# Editing a minibinder against a cysteine-rich VLP

The target is the cysteine-rich VLP from Eubacteriales, and the sequence used here may be one domain of it.

Target sequence: MIEATDTRFCKNCLLMDQAEEDQKDLKKYLSVIRDEDKTDEKLYEERLNICRTCDKLIEATCEACGCYVEFRAAIKHGKCPKKKW

Starting minibinder, 94 residues: SIMEEAVRLAVRNPSAHGLARLYLQMRRSGVSEETNDRVLRRIMRKLRRNPRLSFADALREAIEEIREENPEPSPDLRRALRVLRRMHRRLVAQ

In silico complex, binder last:
Amino acid sequence: MIEATDTRFCKNCLLMDQAEEDQKDLKKYLSVIRDEDKTDEKLYEERLNICRTCDKLIEATCEACGCYVEFRAAIKHGKCPKKKW
Amino acid sequence: SIMEEAVRLAVRNPSAHGLARLYLQMRRSGVSEETNDRVLRRIMRKLRRNPRLSFADALREAIEEIREENPEPSPDLRRALRVLRRMHRRLVAQ
């Protein structure tokens, strides 16, 4: 009984939990970011984990900035508008 | 592409971070690719010309300009305006 899959991932959490078309668009847009402008994987995951538990996260976006958190978190010099990272 | 340009702008201007969401929201609302492209280019032009302009202000200016230029908007443009106004309202309600 470990199948908590009866609750899909929060569809308000991240784009990776959305329809395949939205996932493809996100992956395409992330790939346009040059490597020197991308955060490393460790920092990226740390930022996403903070956003996953933030009360400003609605439908994969941060209500404070109106952007997809997966996109913002991937930008090396990006900052959380609430200064959580 | 328009989104490649928007991403490159967003790397150096946080006010442009919301363009990806706007683009996808317009597609989901049935806005044509032509109208979507035109709206994004208008906003990107504003952000390039005034780097201190917030995304919310860029949206507000675009809404005002589009409404003034199109007093009787097509159904497609009305859908785009609804998306713009909704996104603006959420940003200013913060």

The target's site combines aromatic and aliphatic residues (Tyr29, Val32, Ile33, Tyr68, Phe71), a loop through Cys65, Gly66 and Cys67, and several acids (Asp22, Asp25, Asp37, Glu63). The binder meets it with helices 1, 2 and 5 and its C-terminus.

All structures and effects on binding described here are computed, not measured. Each mutant is compared with the baseline, the best design up to that point. Edits are always in the binder.

## Leucine at position 10

Changing alanine 10 to leucine is predicted to impair binding. Ala10, in helix 1, rests against the target's Phe71. The mutant cannot be placed reliably on the target, so its contacts are unknown, but leucine may need more room than this spot offers. Alanine stays.

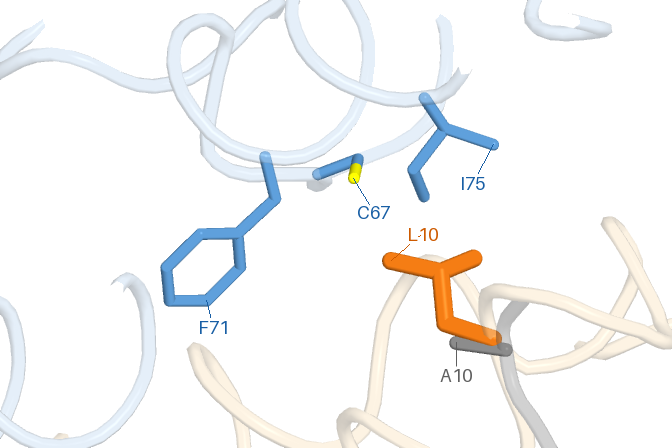
Alanine 10 to leucine near target Cys67, Phe71 and Ile75, with the old side chain gray, the new one orange and target residues blue. Throughout, dashed lines are the polar contacts of just the one model drawn; the discussion ignores those that don't recur across predictions.

## Asparagine at position 21

Changing arginine 21 to asparagine is predicted to improve binding. In helix 2, Arg21 lies against target Thr61 and Tyr68. Asn21 keeps the Tyr68 contact and hydrogen bonds to both that tyrosine and the target's Gly66 backbone, while binder Gln94 gains a hydrogen bond to target Glu63. A short amide seems well matched to the loop's polar groups. This mutant becomes the baseline.

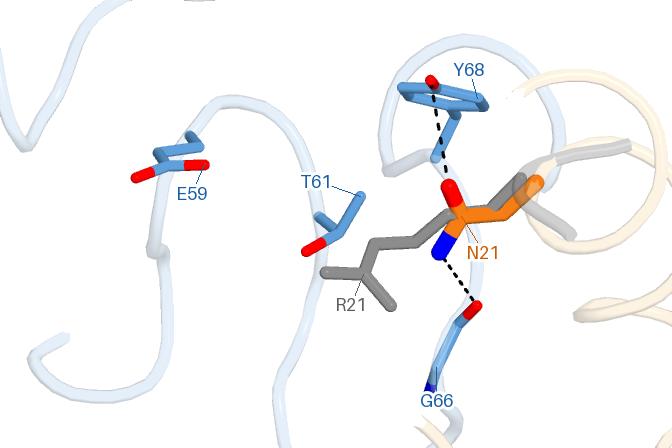
Arginine 21 to asparagine, with target Thr61, Gly66 and Tyr68.

## Proline at 20, glutamate at 24

With alanine 20 to proline and leucine 24 to glutamate, predicted affinity rises. Both sit in helix 2. Ala20 touches only target Tyr29, whereas Pro20 also reaches Tyr68 and Phe71, plausibly because its compact ring fits among the aromatics.

Glu24 gives up leucine's Tyr68 contact, hydrogen bonds to Tyr29 and brings a like charge close to target Asp25. Binder Arg28 gains a salt bridge to that aspartate. Neither edit can be credited alone, and both are carried forward.

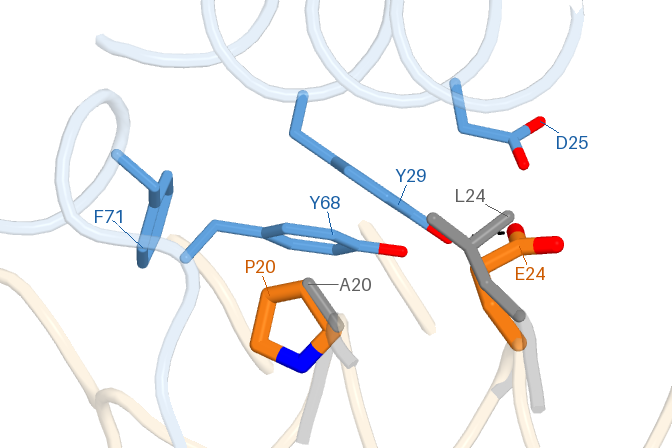
Alanine 20 to proline and leucine 24 to glutamate, with target Asp25, Tyr29, Tyr68 and Phe71.

## Tyrosine at position 11

Changing valine 11 to tyrosine is predicted to destabilize the complex severely. Val11, in helix 1, touches target Asp37. Tyr11 keeps that contact, adds target Ile33 and hydrogen bonds to the backbone of Val32 and Arg34. These gains do not explain the result, though the bulky ring may be hard to accommodate. Valine stays.

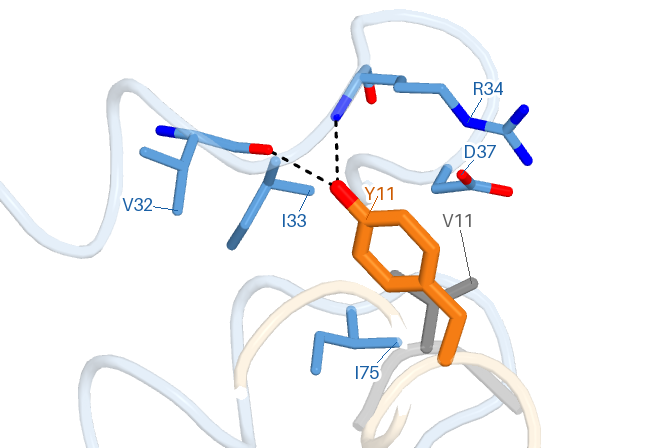
Valine 11 to tyrosine, with target Val32, Ile33, Arg34 and Asp37.

## Asparagine at position 28

The edit arginine 28 to asparagine is predicted to be neutral. Arg28, in helix 2, forms salt bridges with target Asp22 and Asp25. Asn28 has no lasting contact, although binder Glu24 now touches target Tyr68. The bridges may be worth little, as is common where water competes for the charges. The baseline is unchanged.

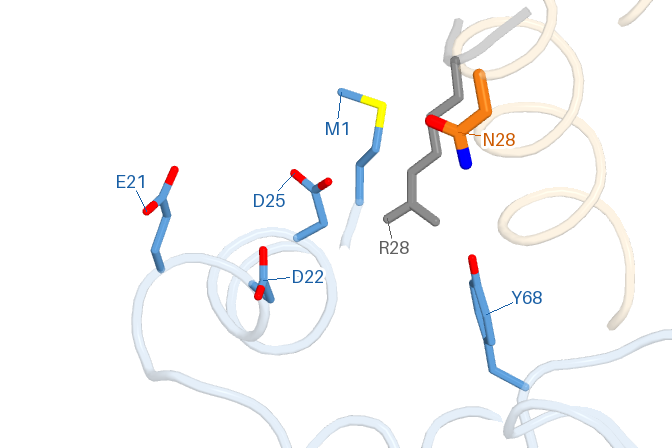
Arginine 28 to asparagine, with target Asp22, Asp25 and Tyr68.

## Methionine at position 28

Changing arginine 28 to methionine leaves predicted affinity about level. Again the salt bridges vanish and binder Glu24 meets target Tyr68; binder Gln94 also loses its hydrogen bond to target Glu63. Polar and nonpolar replacements fare alike, suggesting that this charge is dispensable. With nothing gained, Arg28 remains.

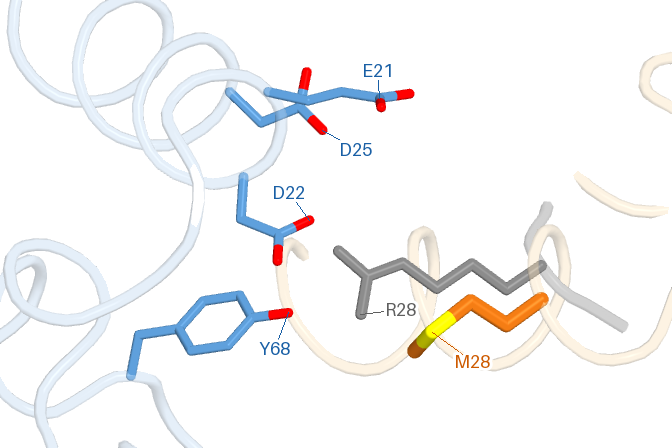
Arginine 28 to methionine, with target Asp22, Asp25 and Tyr68.

## Tyrosine at 3, phenylalanine at 9, isoleucine at 20

Together, methionine 3 to tyrosine, leucine 9 to phenylalanine and proline 20 to isoleucine are expected to reduce affinity greatly. In helix 1, Tyr3 adds target Lys28 to the existing Tyr29 contact, and position 9 stays off the interface. Ile20 keeps target Tyr29 and Tyr68 but loses Phe71, while contacts shift at binder Val7, Val11 and Glu24. A poorer fit among the aromatics is one possible cause. None of the edits is kept.

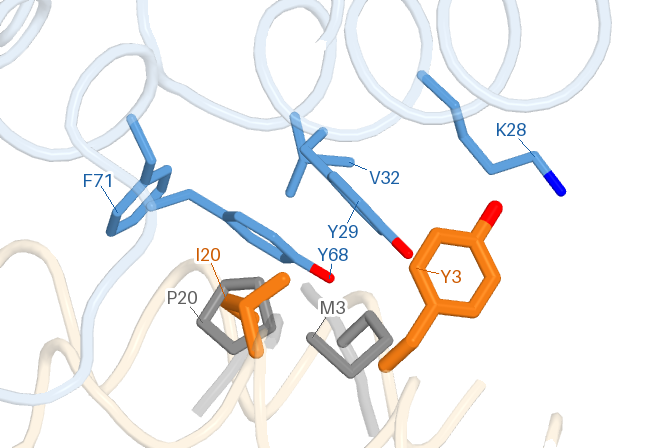
Proline 20 to isoleucine and methionine 3 to tyrosine, with target Lys28, Tyr29, Tyr68 and Phe71.

## Valine at 10, glutamine at 24

With alanine 10 to valine and glutamate 24 to glutamine, predicted affinity falls sharply. Val10 loses target Phe71 and only grazes Ile75. Gln24 trades target Asp25 and Tyr29 for Tyr68, and binder Arg28 loses its Asp25 bridge. Any relief of charge repulsion appears outweighed, perhaps by crowding at position 10. The baseline stands.

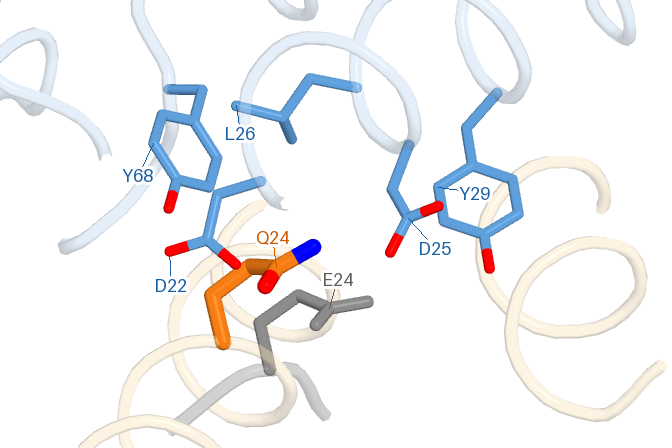
Glutamate 24 to glutamine, with target Asp25, Tyr29 and Tyr68.

## Leucine at 4, methionine at 28, tyrosine at 91

Combining glutamate 4 to leucine, arginine 28 to methionine and leucine 91 to tyrosine is predicted to be strongly deleterious. Position 4, in helix 1, still touches target Val32, and Met28 drops the salt bridges. In helix 5, Tyr91 retains target Cys65, hydrogen bonds to its backbone and adds Gly66. Since Met28 alone looks neutral, suspicion falls on the other edits or the combination, though the contacts show no clear cause. The mutant is set aside.

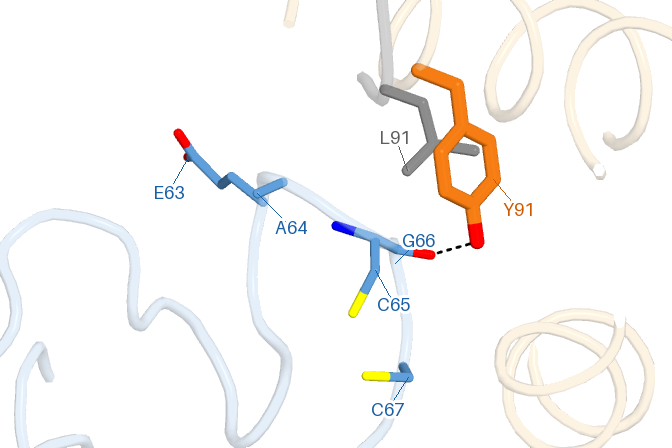
Leucine 91 to tyrosine, with target Glu63, Cys65 and Gly66.

## Alanine at 15, valine at 24

Serine 15 to alanine with glutamate 24 to valine is predicted to be neutral. Position 15, in helix 2, has no stable target contact either way. Val24 touches target Asp25 without repelling it but loses Tyr29. Binder Pro20 also loses target Tyr68, and binder Arg28 its Asp25 bridge. Gains and losses may cancel, and the baseline is retained.

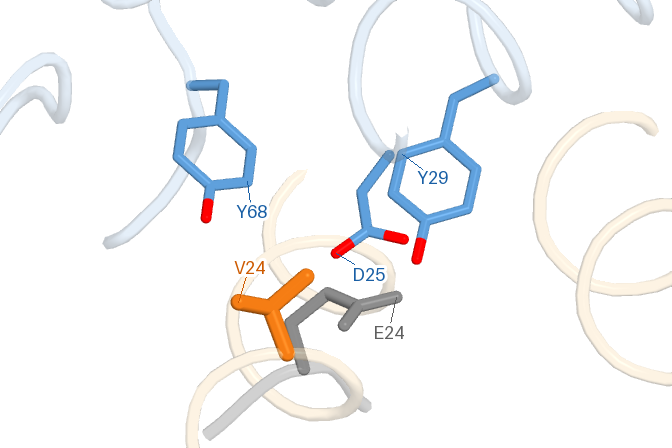
Glutamate 24 to valine, with target Asp25, Tyr29 and Tyr68.

## Tryptophan at 10, phenylalanine at 20

Alanine 10 to tryptophan with proline 20 to phenylalanine is predicted to impair binding severely. Both original residues touch target Phe71. No dependable arrangement of the mutant complex emerges, so crowding by the large rings is only an inference. Neither edit is adopted.

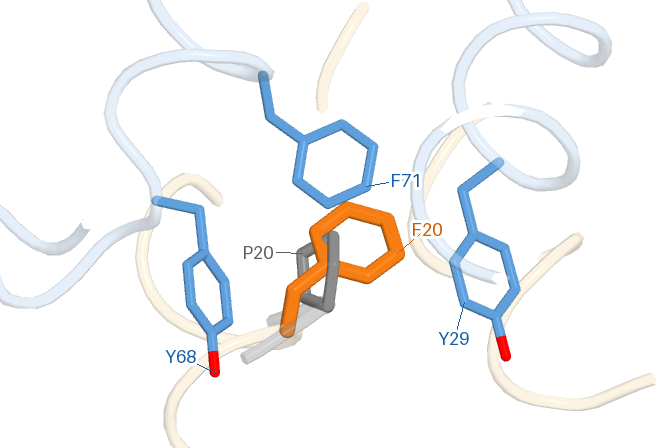
Proline 20 to phenylalanine, with target Tyr29, Tyr68 and Phe71.

## Leucine at 10, tyrosine at 55, histidine at 91

With alanine 10 to leucine, phenylalanine 55 to tyrosine and leucine 91 to histidine, predicted affinity falls steeply. Leu10 loses target Phe71, position 55 in helix 4 loses its faint touch on target Cys65, and His91 leaves Cys65 to brush Gly66. Binder Asn21 also loses its hydrogen bond to the Gly66 backbone. New contacts at binder Arg8 and Val11 suggest a shifted fit that does not compensate. The baseline holds.

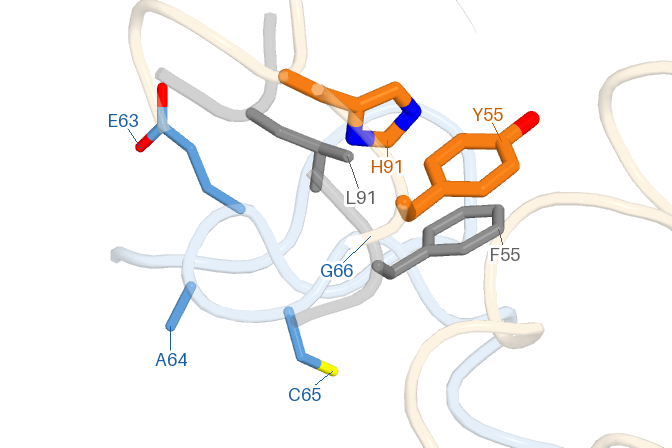
Leucine 91 to histidine and phenylalanine 55 to tyrosine, with target Cys65 and Gly66.

## Glycine at 21, isoleucine at 35

Asparagine 21 to glycine with threonine 35 to isoleucine is predicted to destabilize the complex greatly. Gly21 only skims target Gly66 and Tyr68, without the backbone hydrogen bond, and binder Pro20 and Arg28 lose contacts too. Position 35, in helix 3, stays off the interface. The missing amide and glycine's flexibility are plausible causes, though the edits are not separated. Both are discarded.

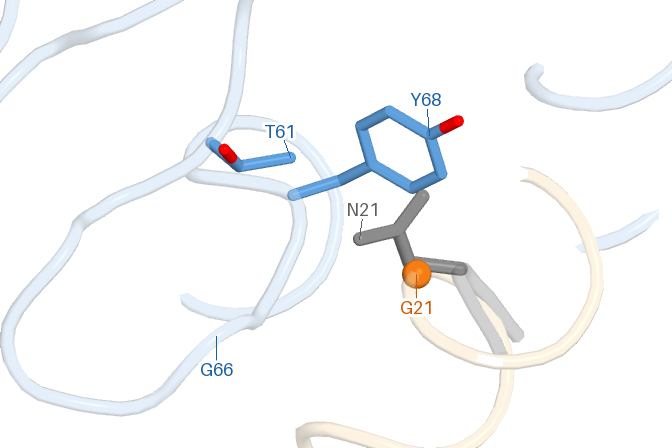
Asparagine 21 to glycine, with target Thr61, Gly66 and Tyr68.

## Isoleucine at 4, phenylalanine at 20, arginine at 94

Glutamate 4 to isoleucine, proline 20 to phenylalanine and glutamine 94 to arginine are together predicted to be highly deleterious. Ile4 keeps the contact with target Val32. Phe20 gains target Asp25 and Leu26 but loses Phe71. At the C-terminus, Gln94 hydrogen bonds to target Lys56 and Glu63, whereas Arg94 forfeits both bonds and puts a positive charge near the lysine. Bulk and repulsion may both contribute, and the baseline stays.

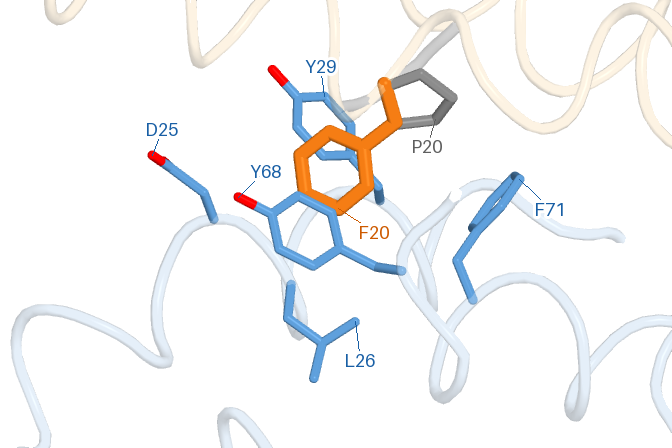
Proline 20 to phenylalanine, with target Asp25, Leu26, Tyr29, Tyr68 and Phe71.

## Proline at position 21

Changing asparagine 21 to proline is expected to reduce affinity. Pro21 lies against target Thr61, Cys67 and Tyr68 but cannot donate a hydrogen bond to Gly66. Binder Val7, Pro20 and Arg27 also lose interactions with target Ile33, Phe71 and Asp25, respectively. Packing alone seems a poor substitute for the amide, and Asn21 stays.

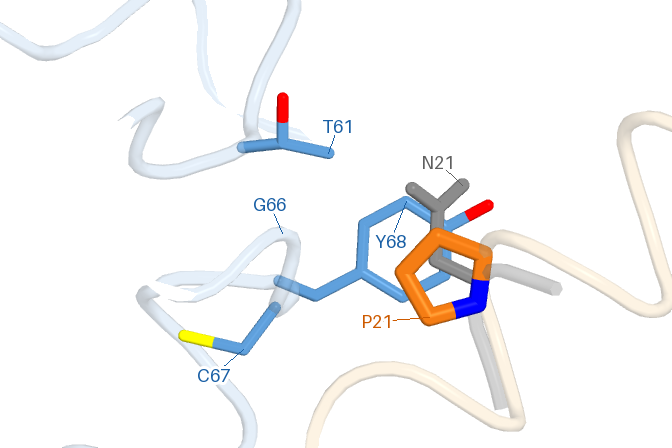
Asparagine 21 to proline, with target Thr61, Gly66, Cys67 and Tyr68.

## Alanine at 18, isoleucine at 24, alanine at 41

Combining glycine 18 to alanine, glutamate 24 to isoleucine and arginine 41 to alanine is expected to enhance affinity. In helix 2, Gly18 only brushes the target's loop, while Ala18 settles against its Gly66 and Cys67. Ile24 gives up the hydrogen bond to target Tyr29 but touches Asp25, Tyr29 and Tyr68 without a clash of charges. Position 41, in helix 3, remains off the interface.

Binder Pro20, Arg28 and Gln94 lose some interactions, but closer packing and less repulsion may outweigh that. All three edits enter the baseline, their separate shares unknown.

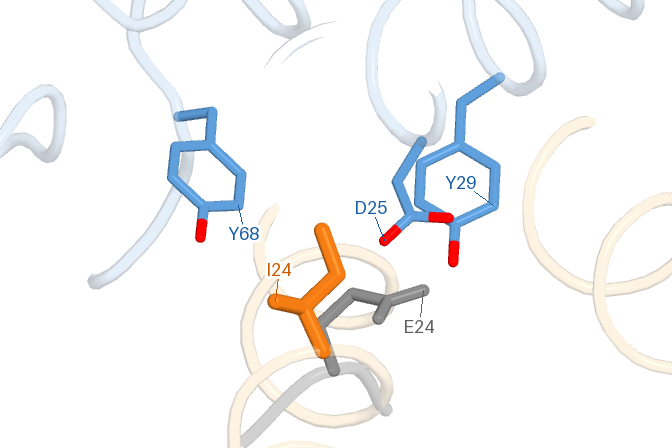
Glutamate 24 to isoleucine, with target Asp25, Tyr29 and Tyr68.

## Asparagine at position 11

With valine 11 to asparagine, predicted affinity falls sharply. Asn11 keeps the contact with target Asp37 and adds a hydrogen bond to it, so the contacts do not account for the drop. As with tyrosine here, a polar group may lose more by shedding water than it recovers in new bonds. Valine is retained.

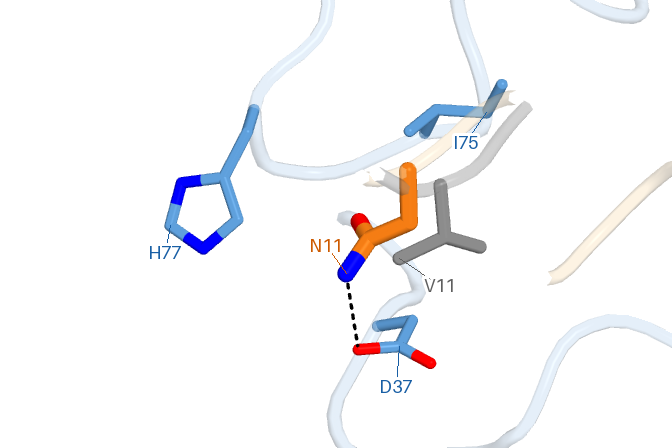
Valine 11 to asparagine, with target Asp37, Ile75 and His77.

## Threonine at position 77

Changing leucine 77 to threonine is predicted to be neutral. This helix 5 position makes no lasting contact with the target before or after, which probably explains the indifference. The baseline keeps leucine.

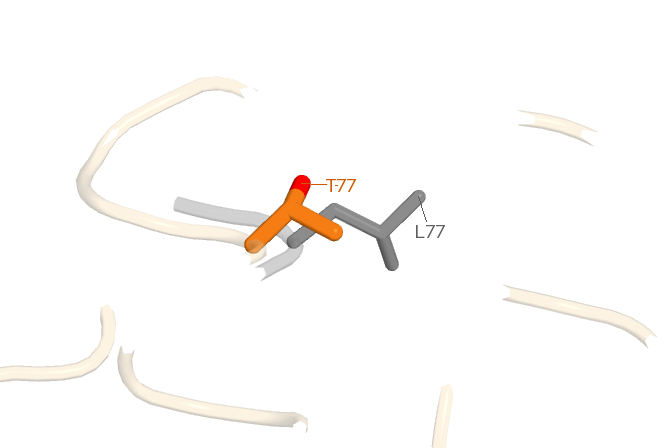
Leucine 77 to threonine, with no target residue close enough to be drawn.

## Glycine at 18, leucine at 20, methionine at 24

Together, alanine 18 to glycine, proline 20 to leucine and isoleucine 24 to methionine are predicted to impair binding. Gly18 again only skims the target's loop. Leu20 adds target Tyr68 to Tyr29 and Phe71, while Met24 loses Tyr29. Looser packing at 18 and 24 may outweigh the contacts gained at binder Leu20, His17 and Gln94, though no edit is isolated. None is carried forward.

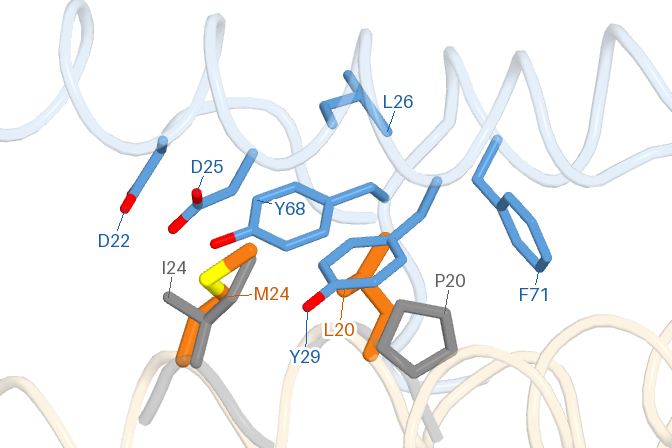
Isoleucine 24 to methionine and proline 20 to leucine, with target Asp25, Tyr29, Tyr68 and Phe71.

## The final design

The best design carries glycine 18 to alanine, alanine 20 to proline, arginine 21 to asparagine, leucine 24 to isoleucine and arginine 41 to alanine. It is predicted to bind far better than the starting minibinder, and its interface is modelled with confidence.

Final sequence: SIMEEAVRLAVRNPSAHALPNLYIQMRRSGVSEETNDRVLARIMRKLRRNPRLSFADALREAIEEIREENPEPSPDLRRALRVLRRMHRRLVAQ

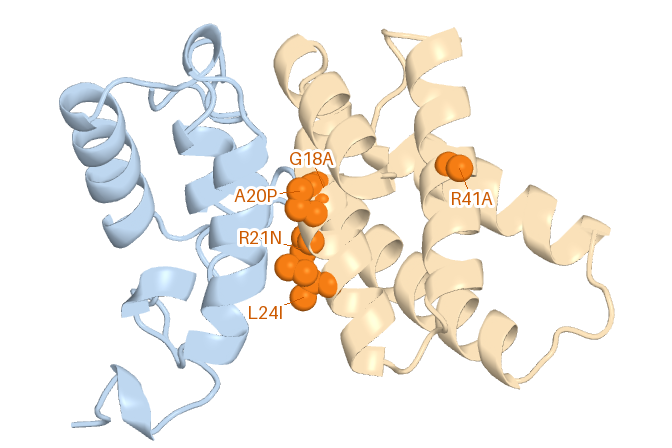
The whole final complex, with the target pale blue, the binder pale orange and side chains that differ from the start as orange spheres.

## What the predictions favor

The predictions favor a close fit of binder helix 2 against the target's aromatics and cysteine loop. That means alanine at 18 against Gly66 and Cys67, a compact proline at 20 against Tyr29 and Phe71, asparagine at 21 bonding to Gly66 and Tyr68, and isoleucine at 24 spanning both tyrosines. Of these, only Asn21 is shown to help on its own.

In binder helix 1, they favor small nonpolar residues at 10 and 11, beside the packing of Met3 and Val7. Binder Leu91 on target Cys65, Gln94 at target Lys56 and Glu63, and Arg27 bridging to target Asp25 round out the interface, while the charge of binder Arg28 appears optional.

They disfavor enlarging Ala10, placing tyrosine or asparagine at 11 and removing the amide at 21. Aromatic rings at 20 or 91 and arginine at 94 also look risky, although they appear only alongside other edits.